Client: A phenylalanine in a loop of this minor capsid protein sits amid several of my nanobody's side chains. What surrounds it?

The target is: MAFAILRHSKRGALMNNLMIHSCTYEAPATSDRDGNKTYGAPVELQRVRVVMELATVRNNEGEAKNDVGTLYYTPFVSSPQIIPEELARVTWQGKTYTIRKVYPCYTQGGEVVHHYEAALV

The starting nanobody is: QVQLQESGGGLVQAGGSLRLSCAGSGRTSSLLAMAWFRQAPGKEREFVSSINLLNGNTVYRDSVKGRFTIARDNAANAVYLQMNSLKPEDTAVYYCAALSGFFEWDYWGQGTQVTVSS

Structure prediction before any mutation:
Amino acid sequence: MAFAILRHSKRGALMNNLMIHSCTYEAPATSDRDGNKTYGAPVELQRVRVVMELATVRNNEGEAKNDVGTLYYTPFVSSPQIIPEELARVTWQGKTYTIRKVYPCYTQGGEVVHHYEAALV
Amino acid sequence: QVQLQESGGGLVQAGGSLRLSCAGSGRTSSLLAMAWFRQAPGKEREFVSSINLLNGNTVYRDSVKGRFTIARDNAANAVYLQMNSLKPEDTAVYYCAALSGFFEWDYWGQGTQVTVSS
């Protein structure tokens, strides 16, 4: 618990001028009657940040070891307005990832989300 | 460097309107968003509204939606907050803030007092 809290706070504070990325976001898939999965319509996210982990890109061990990167999205700067969702599909630099977990980080006063950190696998 | 100056605060009766303005000067071309925060006596500073300076998208706290409108001047890095249907609960010092980075509001004005009487 303590590591996750510290990680969210410190990582966000150091990346101010790096919200220059674009990626494709597709809402989590739903299944039709035949078992076919259909993701939501592709949305091009602008002014986000994708950070890839150098050491553990393909690891299937343990939850933290299996994350290959993090998508940072802030409603103050990023567009269009979305709420990142677990199990959504993200395409970045020709590769496709799944959002495993979404961590909201709140503004002072605790009511409005400052940004989301979405763990990618 | 960026410097922010608020104006337009004052005393108004409940149900009335005020327009706050925030003018930015200095190296404003690097700003990504501008926002209003407020702080009532004895309470923590809280987010009110923001505007994305690149595309005009806005964010509002729920308690002000439909009553407050943030907008920017097209020719400047200045914003205003139109506050309608004011309530005594809106009484606070209102601060302008600007974001040049990822998560921290880097620049703050000195604040302007808004007092809503019943």
């Amino acid at each position: 618990m303590a590591f996750a809290i510290l990680r969210h706070s410190k990582r966000g504070a150091l990346m101010n001028n790096l919200m220059i990325h674009s990626c494709t976001y597709e809402a989590p898939a739903t299944s039709d009657r035949d078992g076919n999965k259909t993701y939501g319509a592709p949305v091009e996210l602008q002014r986000v940040r994708v950070v890839m982990e150098l050491a553990t890109v393909r690891n299937n061990e343990g939850e933290a070891k299996n994350d290959v990167g993090t998508l940072y999205y802030t409603p103050f700067v990023s567009s269009p307005q979305i709420i990142p969702e677990e199990l959504a599909r993200v395409t970045w630099q020709g590769k496709t990832y799944t959002i495993r977990k979404v961590y909201p980080c709140y503004t002072q006063g605790g009511e409005v989300v400052h940004h989301y950190e979405a763990a990618l696998v | 460097q960026v410097q922010l100056q608020e104006s337009g605060g004052g005393l108004v009766q409940a149900g009335g309107s005020l327009r706050l303005s925030c003018a930015g000067s200095g190296r404003t071309s690097s700003l990504l968003a501008m926002a209003w925060f407020r702080q009532a006596p004895g309470k923590e500073r809280e987010f009110v509204s923001s505007i994305n300076l690149l595309n005009g998208n806005t964010v509002y706290r729920d308690s002000v939606k439909g009553r407050f409108t943030i907008a920017r001047d097209n020719a400047a890095n200045a914003v205003y907050l139109q506050m309608n249907s004011l309530k005594p609960e809106d009484t606070a010092v209102y601060y302008c803030a600007a974001l040049s980075g990822f998560f921290e509001w880097d620049y703050w004005g000195q604040g302007t007092q808004v007092t809503v009487s019943s």

Consultant: Every structure and effect here comes from a computed assessment of the interface, not from measurement. That residue is target F76, and binder F47, S50, V59 and W105 lie against it. Nearby, binder L32 and N52 meet target V77, while CDR3 reaches target M19, Y72, H114 and H115.

Client: What does the binder swap L99M do? That CDR3 leucine only grazes target F76 and V77.

Consultant: It is predicted to be helpful, so this mutant becomes the template, the design that further swaps build on. Methionine brushes the same pair plus target H114, and binder D62 gains a backbone hydrogen bond to target E111. A flexible chain may let the surfaces settle together.

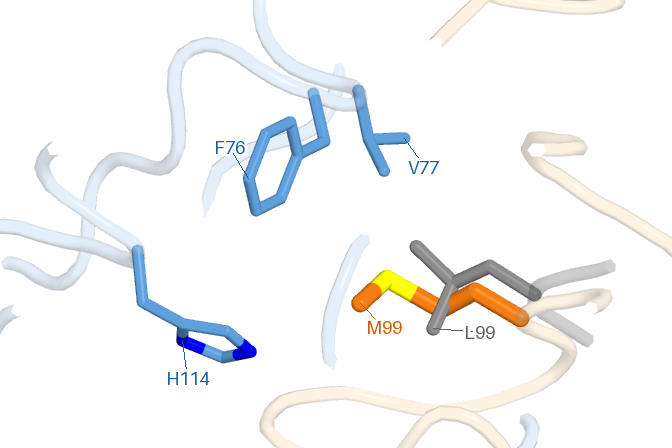
L99M beside target F76, V77 and H114, with the old side chain gray, the new one orange and target residues blue. Throughout, dashed lines are the polar contacts of just the one model drawn; only those that persist from model to model count as bonds in the text.

Client: And F103M? This CDR3 ring rests on target Y72, H114 and H115, with a backbone hydrogen bond to H114.

Consultant: The modelled interface deteriorates sharply, and no reliable pose emerges. In this template, the loop may depend on the ring to seat it.

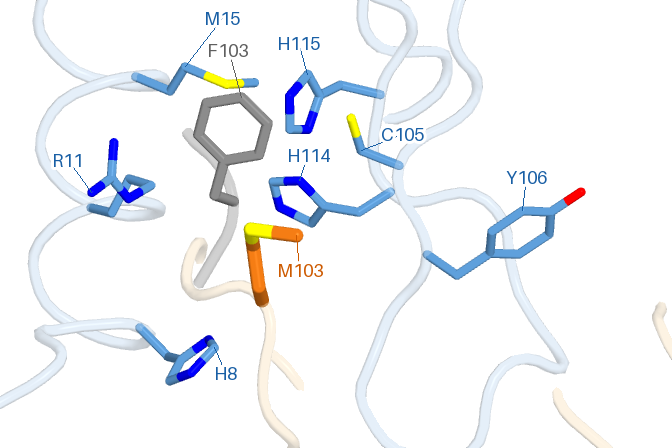
F103M, with target residues including M15, H114 and H115.

Client: What about L32W in CDR1, where leucine leans on target V77?

Consultant: That is predicted to be very harmful. The nanobody cannot be placed with confidence, so the template stays. Perhaps the bulky indole does not fit among its present neighbours.

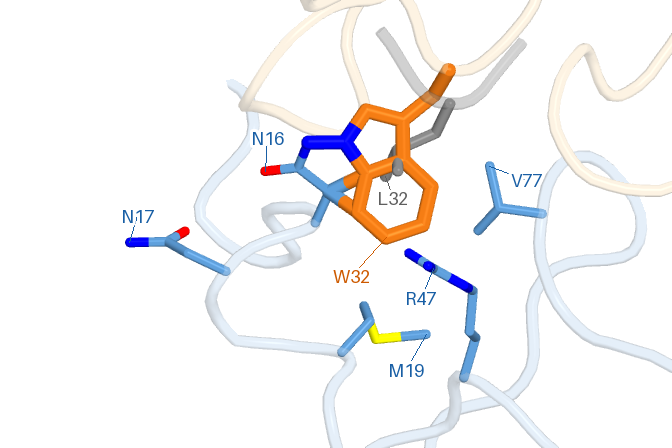
L32W near target M19, R47 and V77.

Client: Take N57G/S100Y/F103V. Binder N57 skims target Q81, S100 has no lasting partner, and F103 lies on target Y72 and the two histidines.

Consultant: The modelled interface deteriorates badly, leaving no trustworthy pose. Valine may be too short to replace the ring, but the three swaps cannot be judged separately.

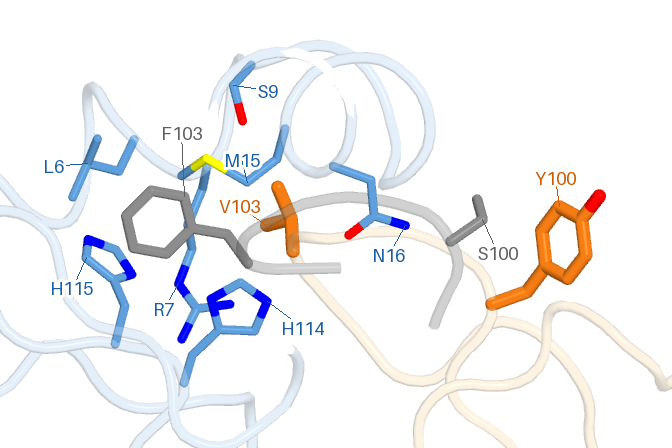
F103V and S100Y, with target residues including R7, M15, H114 and H115.

Client: How about N52Y/N57D/S100D? Besides those lightly engaged positions 57 and 100, it changes CDR2's N52, which hydrogen-bonds to the backbone of target V77.

Consultant: This mutant is predicted to be very harmful, and its placement is uncertain. Losing that bond could matter, as could adding two negative charges.

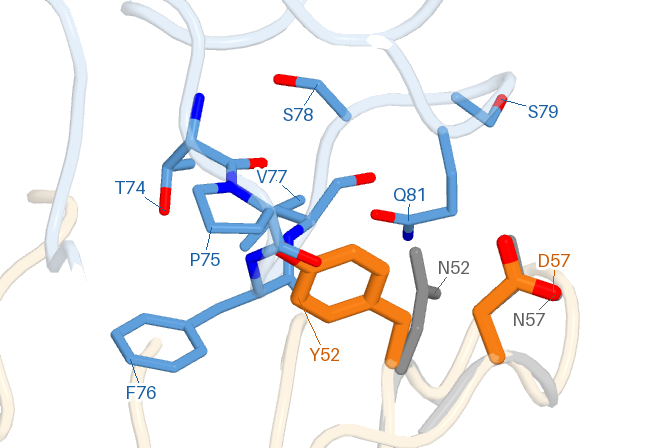
N52Y and N57D laid onto the earlier pose, beside target F76, V77, S78 and Q81.

Client: And E104G? This CDR3 glutamate hardly reaches target H114.

Consultant: The modelled interface deteriorates greatly, with no dependable pose. So faint a contact does not explain it; glycine may make the loop too floppy.

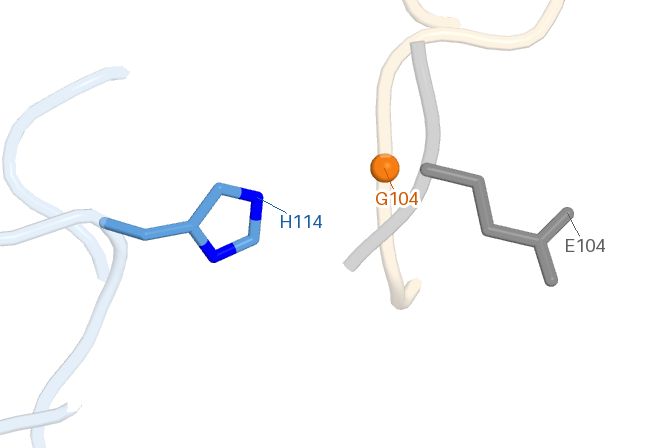
E104G laid onto the earlier pose, next to target H114.

Client: What of L32W/V59I/F102N? In the template, those residues touch target V77, F76 and L18, respectively.

Consultant: The modelled interface improves, and this becomes the template. W32 spans target M19, R47 and V77, I59 covers target P75 and F76, and N102 lightly skirts target M15 through L18. Since L32W alone is predicted to be very harmful, context matters. Removing the ring at 102 might make room for tryptophan near target M19, though no single swap can take the credit.

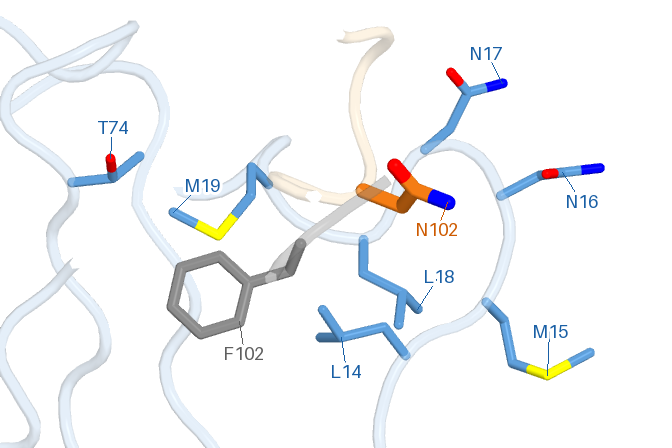
F102N alongside target L14 through M19 and T74.

Client: What happens with F103E? The ring now contacts target M19, Y72, T74, H114 and H115.

Consultant: It is predicted to be severely harmful, and no convincing pose remains. Burying a carboxylate where a nonpolar ring sits probably costs too much.

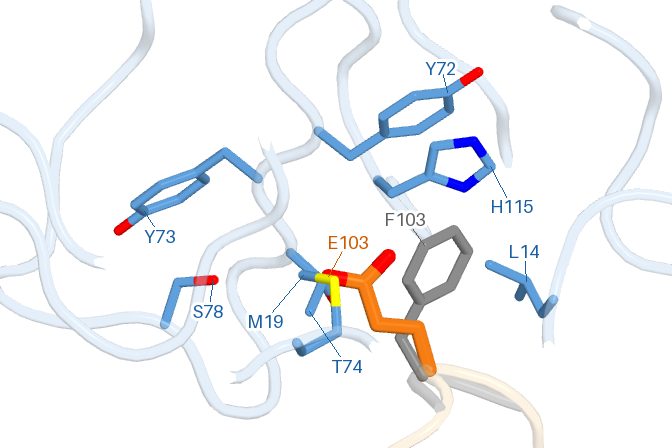
F103E laid onto the earlier pose, among target M19, Y72, T74 and H115.

Client: Consider I59V/M99Q/G101N. I59 sits on target P75 and F76, M99 on target F76 and V77, and G101 pairs its backbone with those of target L18 and M19.

Consultant: The modelled interface deteriorates steeply, and the docking is unreliable. The mutant trims nonpolar surface around target F76 and replaces a glycine that may permit close backbone pairing; either could contribute.

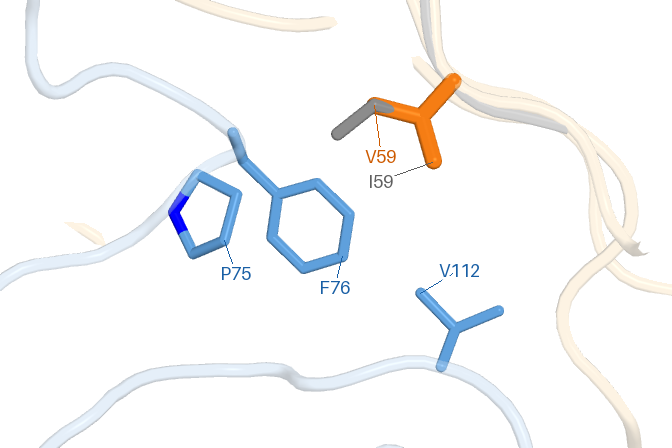
I59V laid onto the earlier pose, by target P75, F76 and V112.

Client: What about F103M on this template, where the ring lies against target M19, Y72, T74 and both histidines?

Consultant: Here it is predicted to be helpful, and it is carried forward. Methionine keeps most of that packing and the backbone bond to target H114, and also reaches target F3. The same swap is strongly disfavored before L32W/V59I/F102N, so those changes plausibly reshape the site to suit a flexible nonpolar chain.

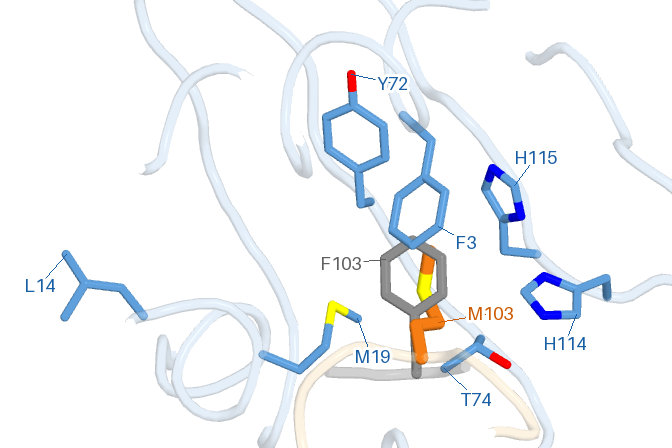
F103M among target F3, M19, Y72, T74, H114 and H115.

Client: And A33D? This CDR1 alanine just brushes target F76 and V77.

Consultant: The modelled interface deteriorates drastically, with no settled pose. Aspartate would probably push a charge against two hydrophobic side chains, with little room for water.

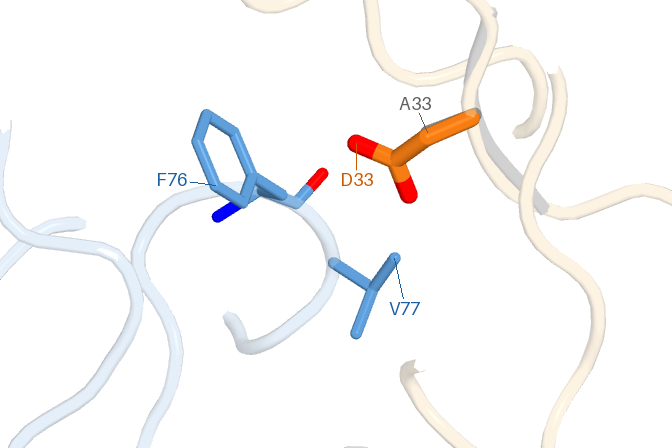
A33D laid onto the earlier pose, facing target F76 and V77.

Client: How does W105H fare? That CDR3 tryptophan presses on target F76.

Consultant: It is predicted to be very harmful. No pose is secure enough to read contacts from, but the smaller, more polar histidine likely covers the phenylalanine poorly.

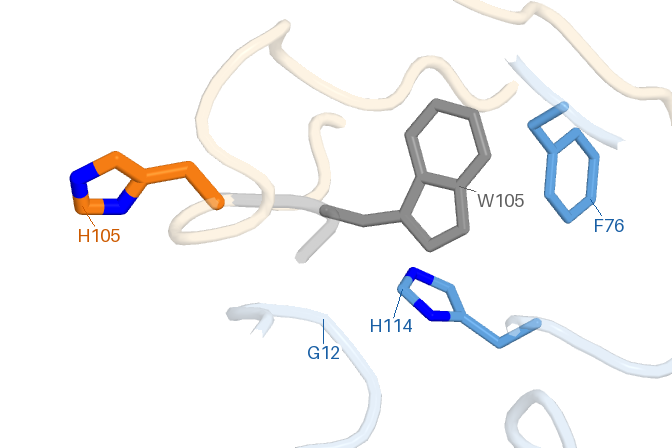
W105H with target G12, F76 and H114.

Client: What about E104L? In this template, the glutamate lies against target R7 and forms a salt bridge with it.

Consultant: The swap is predicted to be harmless, with no real gain, so the template keeps E104. Leucine finds no steady partner, and neighbouring binder residues lose contacts with target L18 and F3. The salt bridge seems dispensable. Taken with E104G on an earlier template, this suggests that having a side chain matters more than its charge.

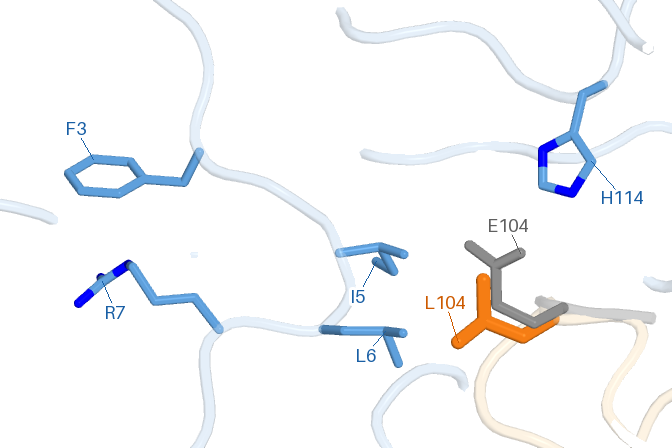
E104L near target F3, I5, L6, R7 and H114.

Client: And S50G? This CDR2 serine sits against target F76.

Consultant: The modelled interface improves, and S50G joins the template. Glycine scarcely touches target F76, but binder A33 and N52 now pack against that ring, and N52 gains a hydrogen bond to the backbone of target P75. Some contacts go, including binder M99's with the ring. Removing the hydroxyl-bearing side chain may let the target loop nestle closer to CDR1 and CDR2.

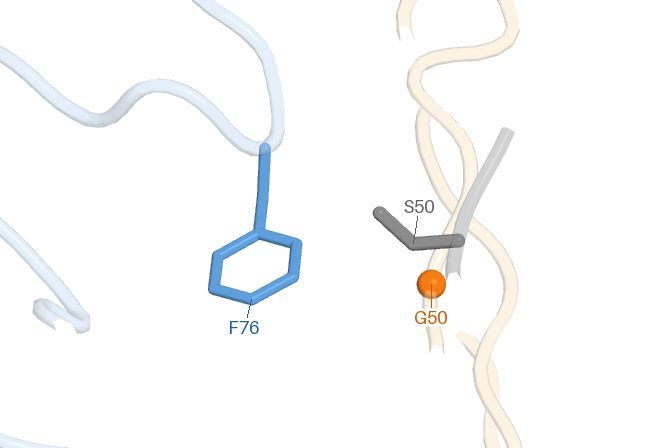
S50G beside target F76.

Client: What does N52Y do alone? The asparagine now bonds to the backbone of target P75 and S78 and touches F76 and V77.

Consultant: It is predicted to be highly harmful. The nanobody adopts a different pose, with tyrosine against target P75 and F76 and those hydrogen bonds gone. A compact amide apparently fits this backbone in a way a large ring cannot.

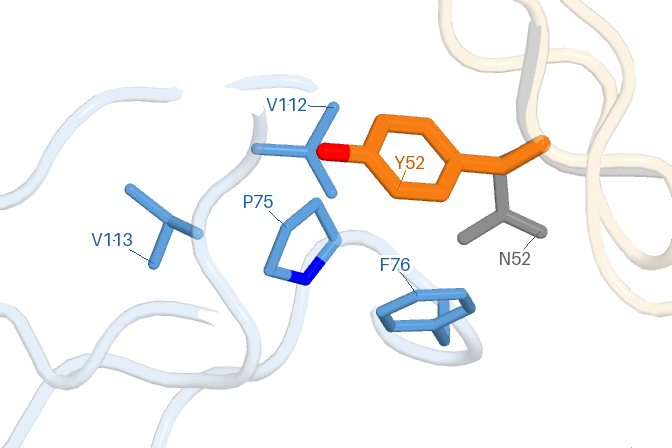
N52Y with the old binder laid onto the new pose, near target P75, F76, V112 and V113.

Client: And M99Q by itself? The methionine rests on target V77.

Consultant: The modelled interface deteriorates severely. Glutamine only grazes target F76 and V77, and binder L54 and N55 lose their hold on target S79. The two side chains are similar in length, so polarity is the likely problem.

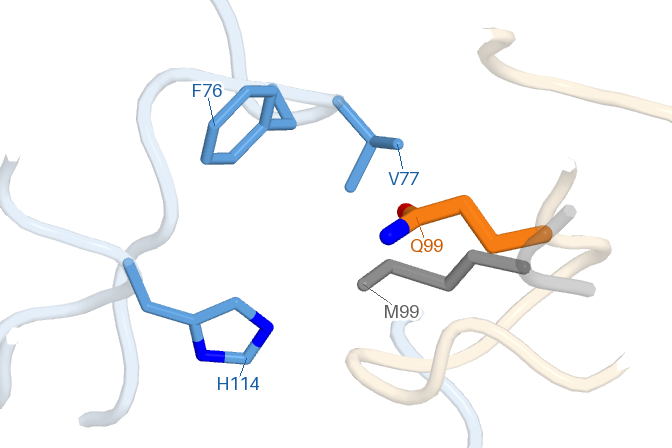
M99Q beside target F76, V77 and H114.

Client: What about N55H? This CDR2 asparagine hydrogen-bonds to target S79 and Q81.

Consultant: It is predicted to be harmful, though less dramatically. Histidine makes neither bond and merely skims target S79, while binder N52 loses several contacts. The ring probably cannot reproduce the amide's bonding geometry.

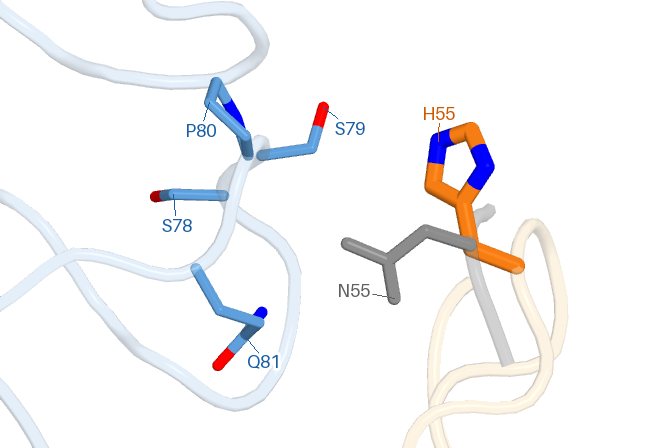
N55H by target S78, S79, P80 and Q81.

Client: Which design comes out best overall?

Consultant: The one carrying L32W/S50G/V59I/L99M/F102N/F103M. Its modelled interface is confidently placed and greatly improved over the start, although real binding is unknown.

Its sequence is: QVQLQESGGGLVQAGGSLRLSCAGSGRTSSLWAMAWFRQAPGKEREFVSGINLLNGNTIYRDSVKGRFTIARDNAANAVYLQMNSLKPEDTAVYYCAAMSGNMEWDYWGQGTQVTVSS

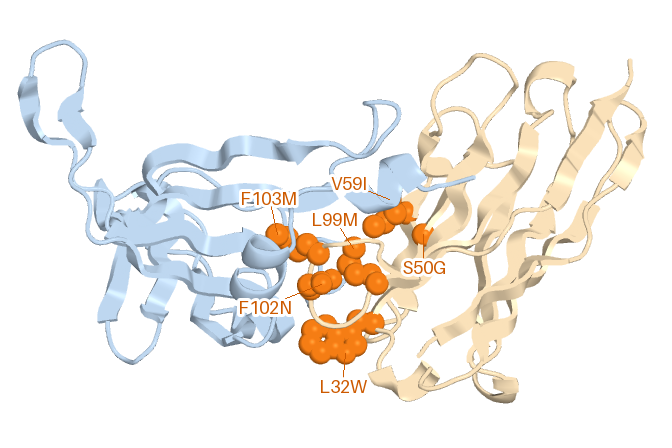
The whole final complex, with the target pale blue, the binder pale orange and side chains that differ from the start as orange spheres.

Client: So what does this target want from a binder?

Consultant: The predictions favor a nonpolar cradle for target F76 and V77, built from binder W32, A33, F47, I59, M99 and W105, with glycine at 50 leaving room. Beside it, they favor small amides: N52 for the target loop's backbone and N55 for target S79 and Q81.

In CDR3, they favor a sizeable hydrophobic residue at 103 against target M19, Y72 and H115, phenylalanine or methionine depending on the surrounding swaps. Binder G101 pairs with the backbone of target M19, and framework R61 makes a salt bridge with target E111, though neither is tested alone. Position 104 accepts glutamate or leucine.

They disfavor negative charge at 33 or 103, more polar replacements at 99 or 105, rings at 52 or 55, and glycine at 104. W32 and M103 are favored only in the company of other swaps, so each is best judged in the template that will carry it.